# Side-chain swaps in a minibinder against an APC4 WD40 protein

A tyrosine follows a histidine and a proline on a target loop, beside strands rich in alanine and isoleucine. The target is an anaphase-promoting complex subunit 4 (APC4) WD40 domain-containing protein from Pancrustacea. All structures and binding effects here are computed rather than measured, and may be mistaken.

Target: MAAKFLGQSTRVVTGSHDRTLKIWDLRSRACVETKFAGSSCNDVVTSEAFTFISGHFDKKIRFWDARCESGSSGTAANELVLQGRVTSLDLSKDGNLLLACVRDDTLKVYDLRMKQELRVFSHDNFKVGCDWSRAAFSPCSDMVGVGSGDGGVFVWNTKTGHLICESSHKEHSGAVTAISWHPYGGFLASVDRGKKAIIWTGE

Starting 74-residue minibinder: SGLPPGVKAMPVLTDEDIRAVGQWGVNLRMARPRPSRREKEMAVRFLRVLLAAVPDNPELSQRLLDLIARVRAR

Backbone model:
Amino acid sequence: MAAKFLGQSTRVVTGSHDRTLKIWDLRSRACVETKFAGSSCNDVVTSEAFTFISGHFDKKIRFWDARCESGSSGTAANELVLQGRVTSLDLSKDGNLLLACVRDDTLKVYDLRMKQELRVFSHDNFKVGCDWSRAAFSPCSDMVGVGSGDGGVFVWNTKTGHLICESSHKEHSGAVTAISWHPYGGFLASVDRGKKAIIWTGE
Amino acid sequence: SGLPPGVKAMPVLTDEDIRAVGQWGVNLRMARPRPSRREKEMAVRFLRVLLAAVPDNPELSQRLLDLIARVRAR
């Protein structure tokens, strides 16, 4: 379901509904290691050359070290327990913050060095619209954004937790299932279930 | 840096506007000597949303698909 490169290497981590994560070597085109998570993996991100983080249907975020315990029991090095399924993960530009979109209708940001929850983002009008809803950091990671099941787009300041913007809910006619930030700033794009796309700019 | 307060929708985009935004994304990547994997992933995701905004224009759709392929090849 999800695939990411480990650091600058020729290795890729994939997460699967078969409850495993696999490390592949692109040069040999072979799976070199299997980690057993015990729950379907919805998303994976890689933070350093040898670490990766997965989000799961069993309401957990799991942390893995590709160097440690090769061929081990598949037990993650650490776990976070949440109140809903993890629909997406994203890393901040500097790799120090982890964003999770969670089926309890929140976004959560964790400080990966302190291993502490930094912020929880919610709003009465924000509902996670599907099991693959994607929240994302802005390019400089000073904001987080997400689409809502009722057609809204929400943007918060990452550090303060303050709402920066709630879009008009009239522009989309259904659940906003994905948002994307332009990599160099200035634009945010959203798409709904009816395949209508909207480009958002600052005033 | 980020999106300023008071974000405004651009609900009507011409085929020319969509083409220009797509070309702008490619030009920005070409101007950077070593784009990061994160920048490439963000560019591809943004271009895919632009592709959704061109439902009845197969020529522009193909151009956007070609741009995505070029970004991935870099």
């Amino acid at each position: 379901m999800a695939a990411k490169f480990l650091g600058q290497s020729t290795r890729v981590v994939t997460g699967s509904h078969d409850r495993t994560l696999k490390i592949w070597d692109l040069r040999s085109r072979a799976c070199v290691e299997t980690k057993f998570a015990g729950s379907s993996c919805n998303d994976v991100v890689t933070s350093e050359a040898f670490t990766f983080i997965s989000g799961h249907f069993d309401k957990k975020i799991r942390f893995w070290d590709a160097r440690c315990e090769s061929g081990s029991s598949g037990t993650a090095a650490n776990e976070l327990v949440l109140q809903g399924r993890v629909t997406s993960l994203d890393l901040s530009k500097d790799g120090n913050l982890l964003l999770a979109c969670v089926r309890d209708d929140t976004l959560k940001v964790y400080d990966l060095r302190m291993k502490q929850e930094l912020r929880v983002f919610s709003h009465d009008n924000f509902k996670v619209g599907c099991d693959w809803s994607r929240a994302a950091f802005s390019p400089c990671s000073d904001m987080v954004g997400v689409g809502s099941g009722d057609g809204g787009v929400f943007v918060w300041n990452t550090k303060t937790g303050h709402l920066i913007c709630e879009s008009s809910h009239k522009e989309h006619s259904g659940a906003v299932t994905a948002i994307s930030w332009h990599p160099y700033g200035g634009f945010l794009a959203s798409v709904d279930r009816g395949k209508k796309a909207i480009i958002w700019t600052g005033e | 840096s980020g999106l300023p307060p008071g974000v405004k929708a651009m609900p009507v985009l011409t085929d020319e506007d969509i083409r220009a935004v797509g070309q702008w994304g490619v030009n920005l990547r070409m101007a950077r000597p070593r784009p990061s994997r994160r920048e490439k992933e963000m560019a591809v995701r943004f271009l895919r949303v632009l592709l959704a905004a061109v439902p009845d224009n197969p020529e522009l759709s193909q151009r956007l698909l070609d741009l995505i392929a070029r970004v991935r090849a870099r």

Each mutant carries swaps in the binder and is compared with its parent, the best design so far.

## Mutant 1

Q: The starting design has no reliable placement on the target. What do L28→D and R29→F do in helix 1?

A: The pair is predicted to be very helpful and is carried forward. D28 rests against target H182 and F29 against target Y184. Contact with these rings probably steadies the helix, though neither swap can be credited alone.

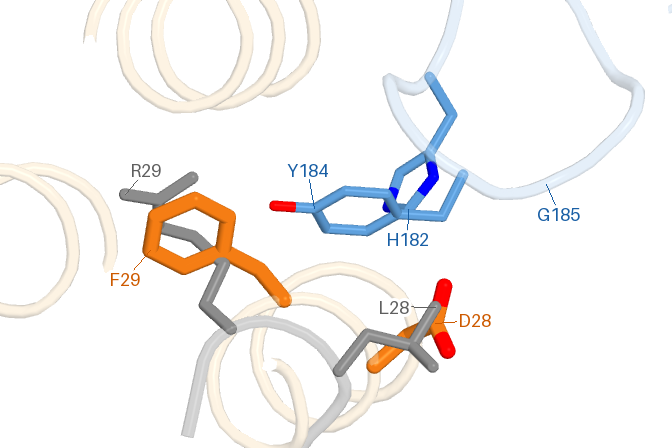
L28→D and R29→F near target H182, Y184 and G185, with old side chains gray, new ones orange and target residues blue. Throughout, dashed lines are the polar contacts of just the one model drawn; a bond that most other predictions lack is treated as absent in the text.

## Mutant 2

Q: In helix 2, R38 touches target K93 and P139 and hydrogen-bonds to S141 and the S138 and P139 backbone. How does R38→I fare?

A: It scores far below the parent, with no dependable binding position. Isoleucine's side chain cannot donate hydrogen bonds, which likely explains the loss.

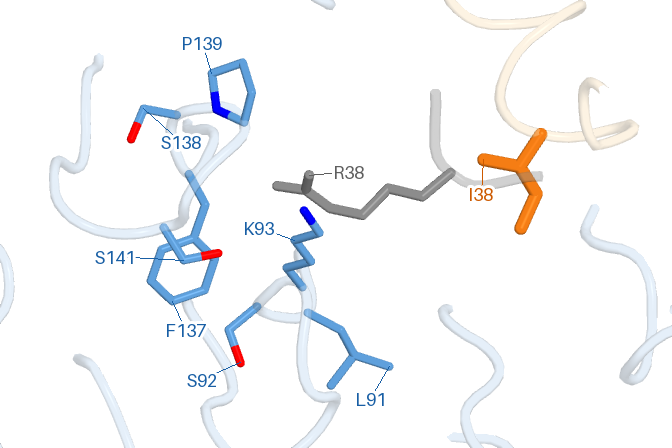
R38→I near target K93, S138, P139 and S141.

## Mutant 3

Q: Loop residue G6 grazes target T201, G202 and E203. Does G6→Y matter?

A: The swap is predicted to be harmless, without clear benefit, so the parent stays. Y6 forms a backbone hydrogen bond with target G202, a contact that needs no particular side chain.

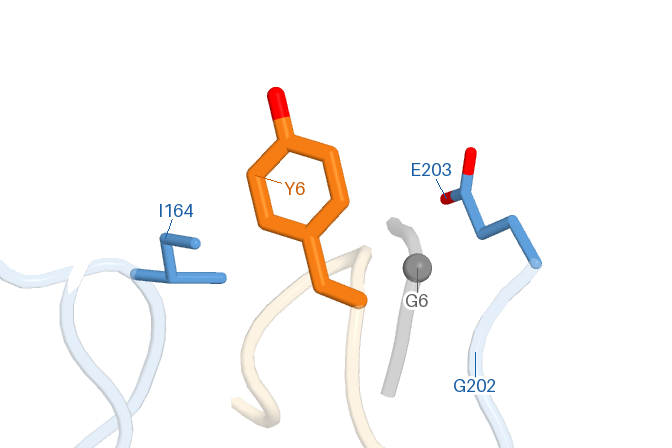
G6→Y near target I164, G202 and E203.

## Mutant 4

Q: W24 in helix 1 lies against target F187, and M42 in helix 2 against target P139, W181 and P183. What follows from W24→M with M42→V?

A: The mutant is predicted to bind worse. M24 only brushes target H182 and Y184, and V42 skims target P183 and Y184. Binder G25, D28 and F29 also lose contacts with that loop. Smaller side chains may support it less well, but their separate effects are unknown.

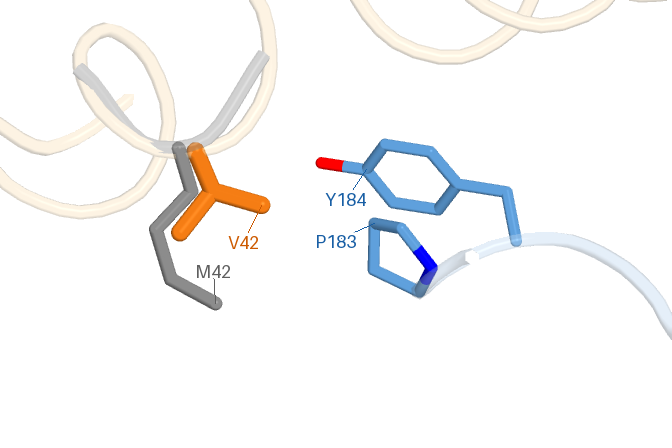
M42→V near target P183 and Y184, with the old binder laid onto the new pose.

## Mutant 5

Q: E39 in helix 2 meets target P183 and Y184, hydrogen-bonding to the tyrosine. What about E39→V?

A: This swap is computed to be strongly unfavorable, leaving the binder's placement uncertain. Valine is short and nonpolar, so the missing hydrogen bond is a plausible cause.

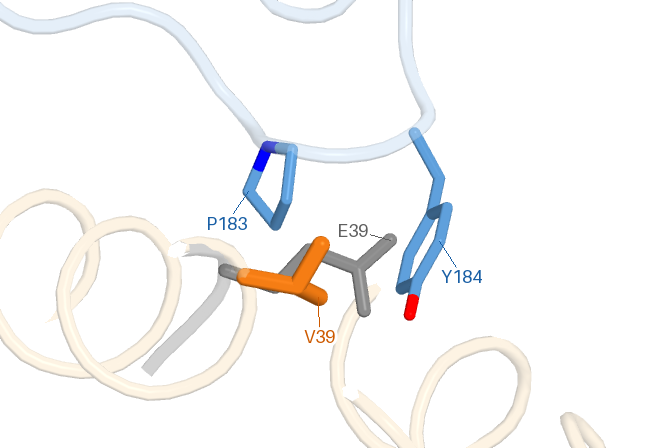
E39→V near target P183 and Y184.

## Mutant 6

Q: D28 touches target H182, while R37 in helix 2 hydrogen-bonds to the backbone of target G7. How do D28→G and R37→F compare?

A: Together they score far below the parent. G28 hardly reaches target Y184, and F37 leans on target F5. Binder M10 and F46 stop packing against target I199, and E39 against target P183. Either swap might shift the binder, and glycine may also loosen helix 1.

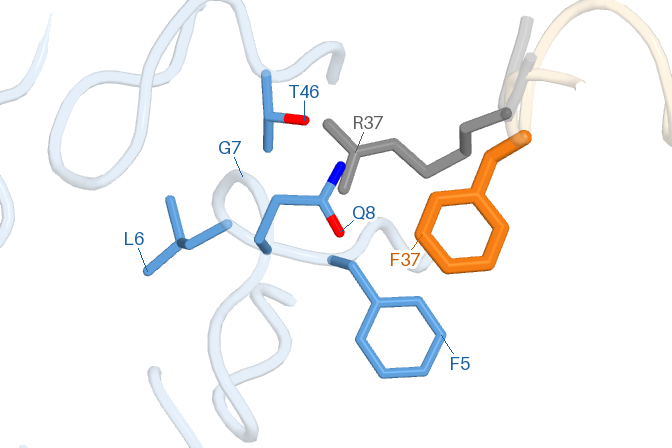
R37→F near target F5, G7 and Q8.

## Mutant 7

Q: V49 in helix 2 nestles against target A178, I179, A189, S190 and V191. What does V49→I change?

A: The mutant is predicted to bind more weakly. I49 keeps most neighbors but trades target S190 for S180, and binder V12 loses target I198. The extra carbon may crowd a close fit against these strands.

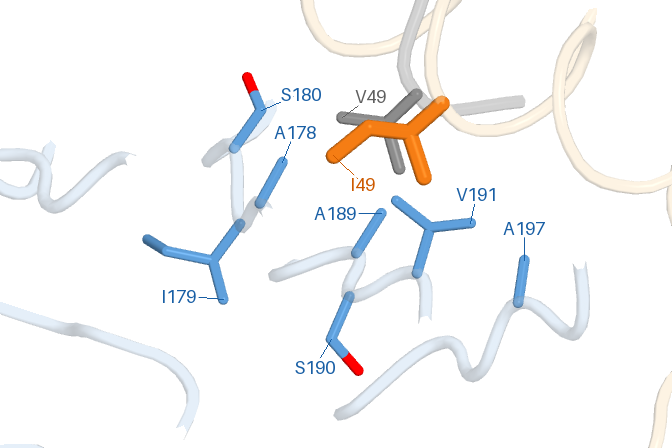
V49→I near target A178, S180, A189 and V191.

## Mutant 8

Q: Loop residue R32 contacts target Y184. R45 in helix 2 touches target R134 and S180, close to the like charges of target K4 and R134. What happens with R32→Y and R45→V?

A: The pair is predicted to be very harmful, and no convincing complex forms. Lost packing may outweigh any relief from charge repulsion, though either swap could be responsible.

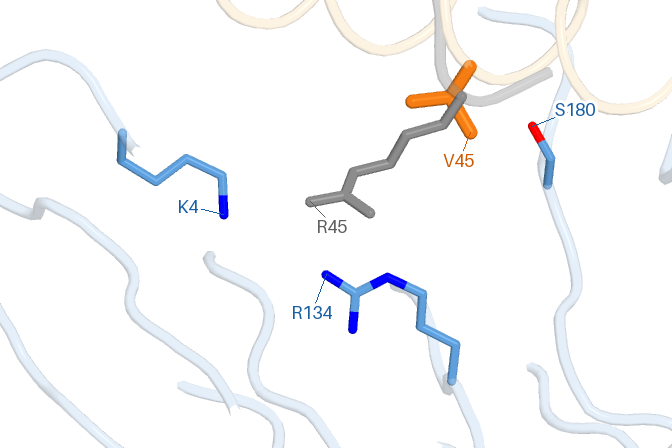
R45→V near target K4, R134 and S180.

## Mutant 9

Q: M42 reaches target P139, W181 and P183. What does M42→T do alone?

A: It is computed to be highly unfavorable, and the binder has no settled position. Short, polar threonine probably cannot span these rings as flexible methionine does.

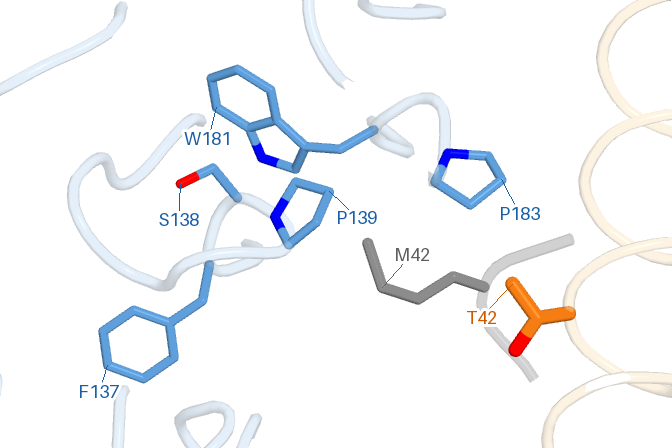
M42→T near target P139, W181 and P183.

## Mutant 10

Q: F46 in helix 2 contacts target S180, H182, F187, A189 and I199, and its backbone hydrogen-bonds to S180. How does F46→L fare?

A: The mutant is predicted to bind far worse and cannot be placed with confidence. Leucine is also hydrophobic, which suggests that the ring's size and flat shape matter.

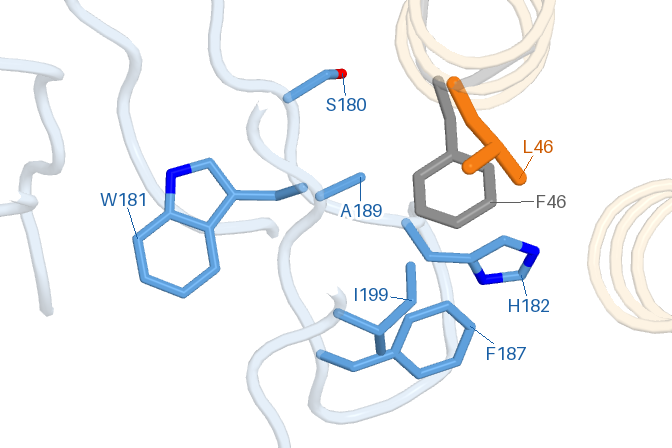
F46→L near target S180, H182, F187 and I199, with the mutant laid onto the parent's pose.

## Mutant 11

Q: R37 bonds to the target G7 backbone, and M42 sits among target P139, W181 and P183. What comes of R37→N with M42→V?

A: The mutant scores far below the parent, without a trustworthy pose. This fits a need for length at position 42, although R37→N may contribute.

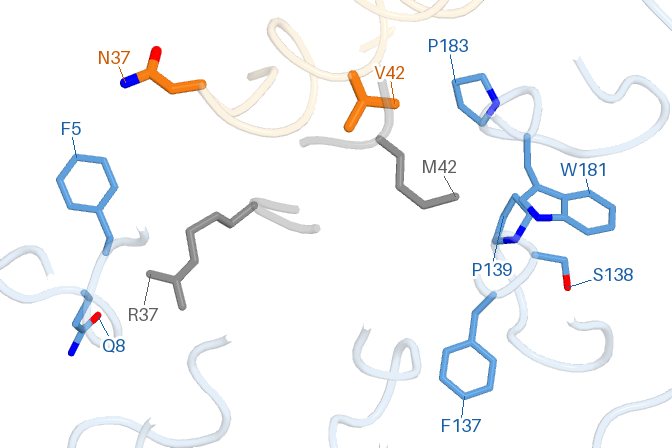
R37→N and M42→V near target F5, Q8, P139, W181 and P183.

## Mutant 12

Q: Loop residue M10 touches target I199 and T201 and shares a backbone hydrogen bond with I199. What does M10→G do?

A: This mutant is predicted to bind much more tightly and becomes the parent. G10 keeps the backbone bond, binder L3 and A9 gain target I199, and A9 moves from target W200 to T201. Binder V7 loses target C165, and K8 its backbone bond to target T201. Glycine may free the loop to settle more comfortably.

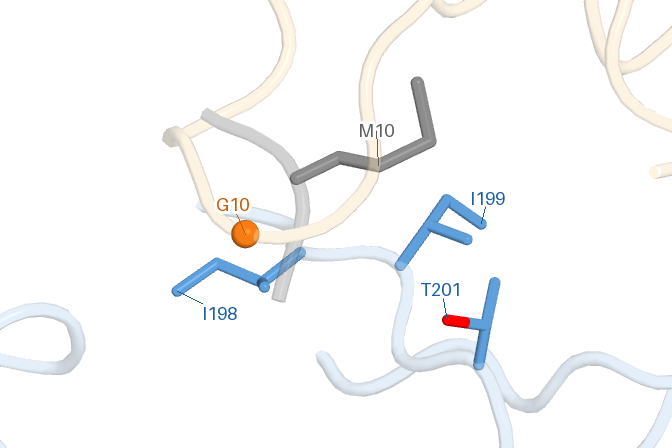
M10→G near target I198, I199 and T201.

## Mutant 13

Q: Loop residue V12 rests on target K196 and I198. What is the effect of V12→P?

A: It scores about level with the parent, which stays. P12 keeps only K196. Binder G6 gains a backbone bond to target E203 and V7 reaches target C165 and W200, while binder L3 and A9 lose contacts. These changes may cancel out.

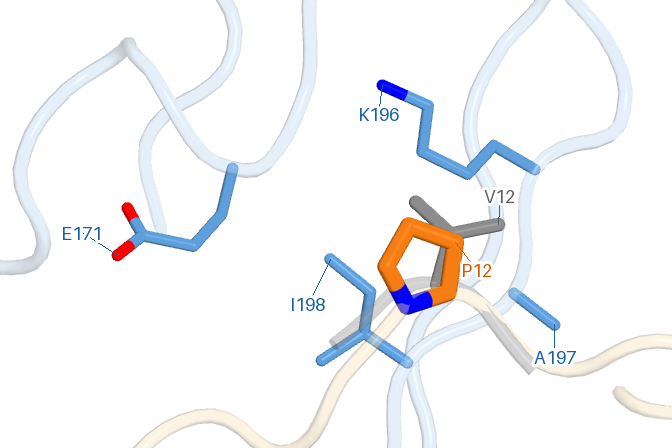
V12→P near target K196, A197 and I198.

## Mutant 14

Q: G25 in helix 1 makes only glancing contact with target H182. What about G25→M?

A: The swap is computed to be favorable and is kept. M25 covers target H182 and P183, binder W24 gains target H182 and F187, and D28 hydrogen-bonds to H182. Enclosing the histidine seems to outweigh the contacts lost by binder D28 with target Y184, and by binder E39 and A43 with target P183.

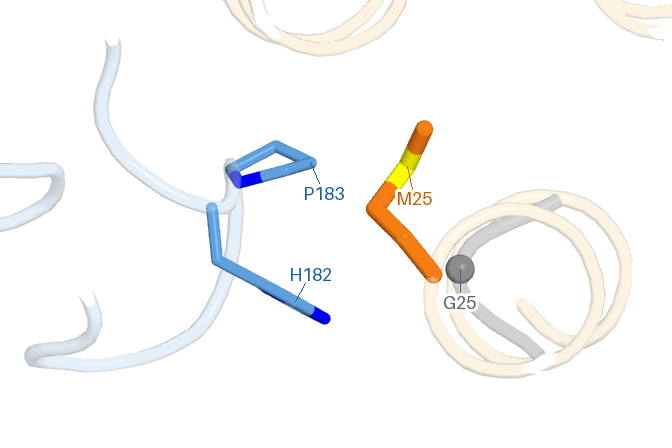
G25→M near target H182 and P183.

## Mutant 15

Q: G10 bonds to the target I199 backbone, and V49 fits against the strands around target A178 and A189. How do G10→M and V49→W fare?

A: They are predicted to be very harmful, with no clear binding position. One undoes a helpful swap and the other probably overfills a tight space, but their shares cannot be separated.

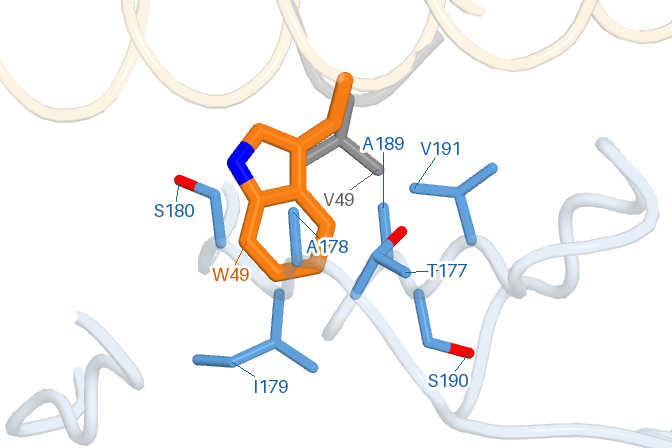
V49→W near target A178, A189 and V191, with the mutant laid onto the parent's pose.

## Mutant 16

Q: A53 in helix 2 touches target A197. What does A53→Q bring?

A: The mutant is predicted to bind much more weakly. Q53 keeps that contact and hydrogen-bonds to the target K195 and A197 backbone, and D28 regains target Y184. However, binder L3, A9 and V12 lose target I199, T201 and K196, respectively. The longer side chain may displace the binder's loop.

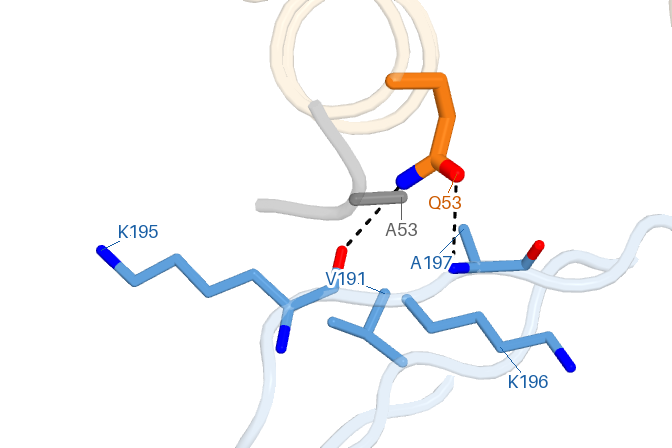
A53→Q near target V191, K195, K196 and A197.

## The resulting design

Mutant 14 is best overall, carrying M10→G, G25→M, L28→D and R29→F. It scores far above the start, with a confidently predicted interface.

Final sequence: SGLPPGVKAGPVLTDEDIRAVGQWMVNDFMARPRPSRREKEMAVRFLRVLLAAVPDNPELSQRLLDLIARVRAR

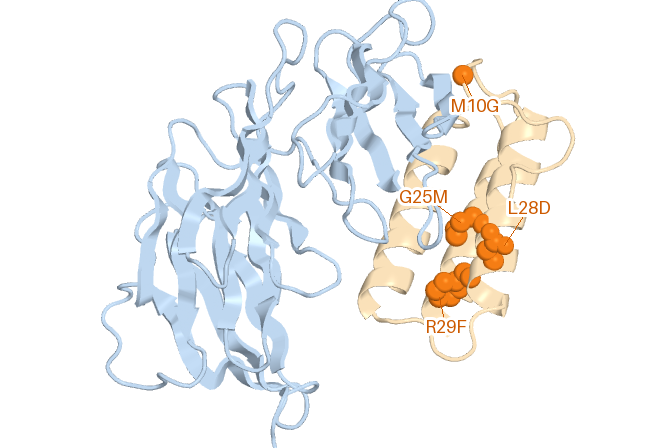
The whole final complex, with the target pale blue, the binder pale orange and side chains that differ from the start as orange spheres.

## What this target wants

The predictions favor an interface built on binder helix 2. Its polar anchors are R38, a long donor for the target loop around P139, and E39, an acceptor for target Y184. Its nonpolar core calls for a long M42, an aromatic F46, a compact V49 and a small A53.

Around target H182 to Y184, they favor binder M25 and the D28 and F29 pair. Along target I199, they prefer glycine to methionine at binder position 10. The case for keeping binder W24, R32, R37 and R45 is less certain, since each changes only alongside another swap.

The predictions argue against removing the polar anchors, shrinking positions 42 or 46, and enlarging positions 49 or 53, even when the larger side chain adds hydrogen bonds.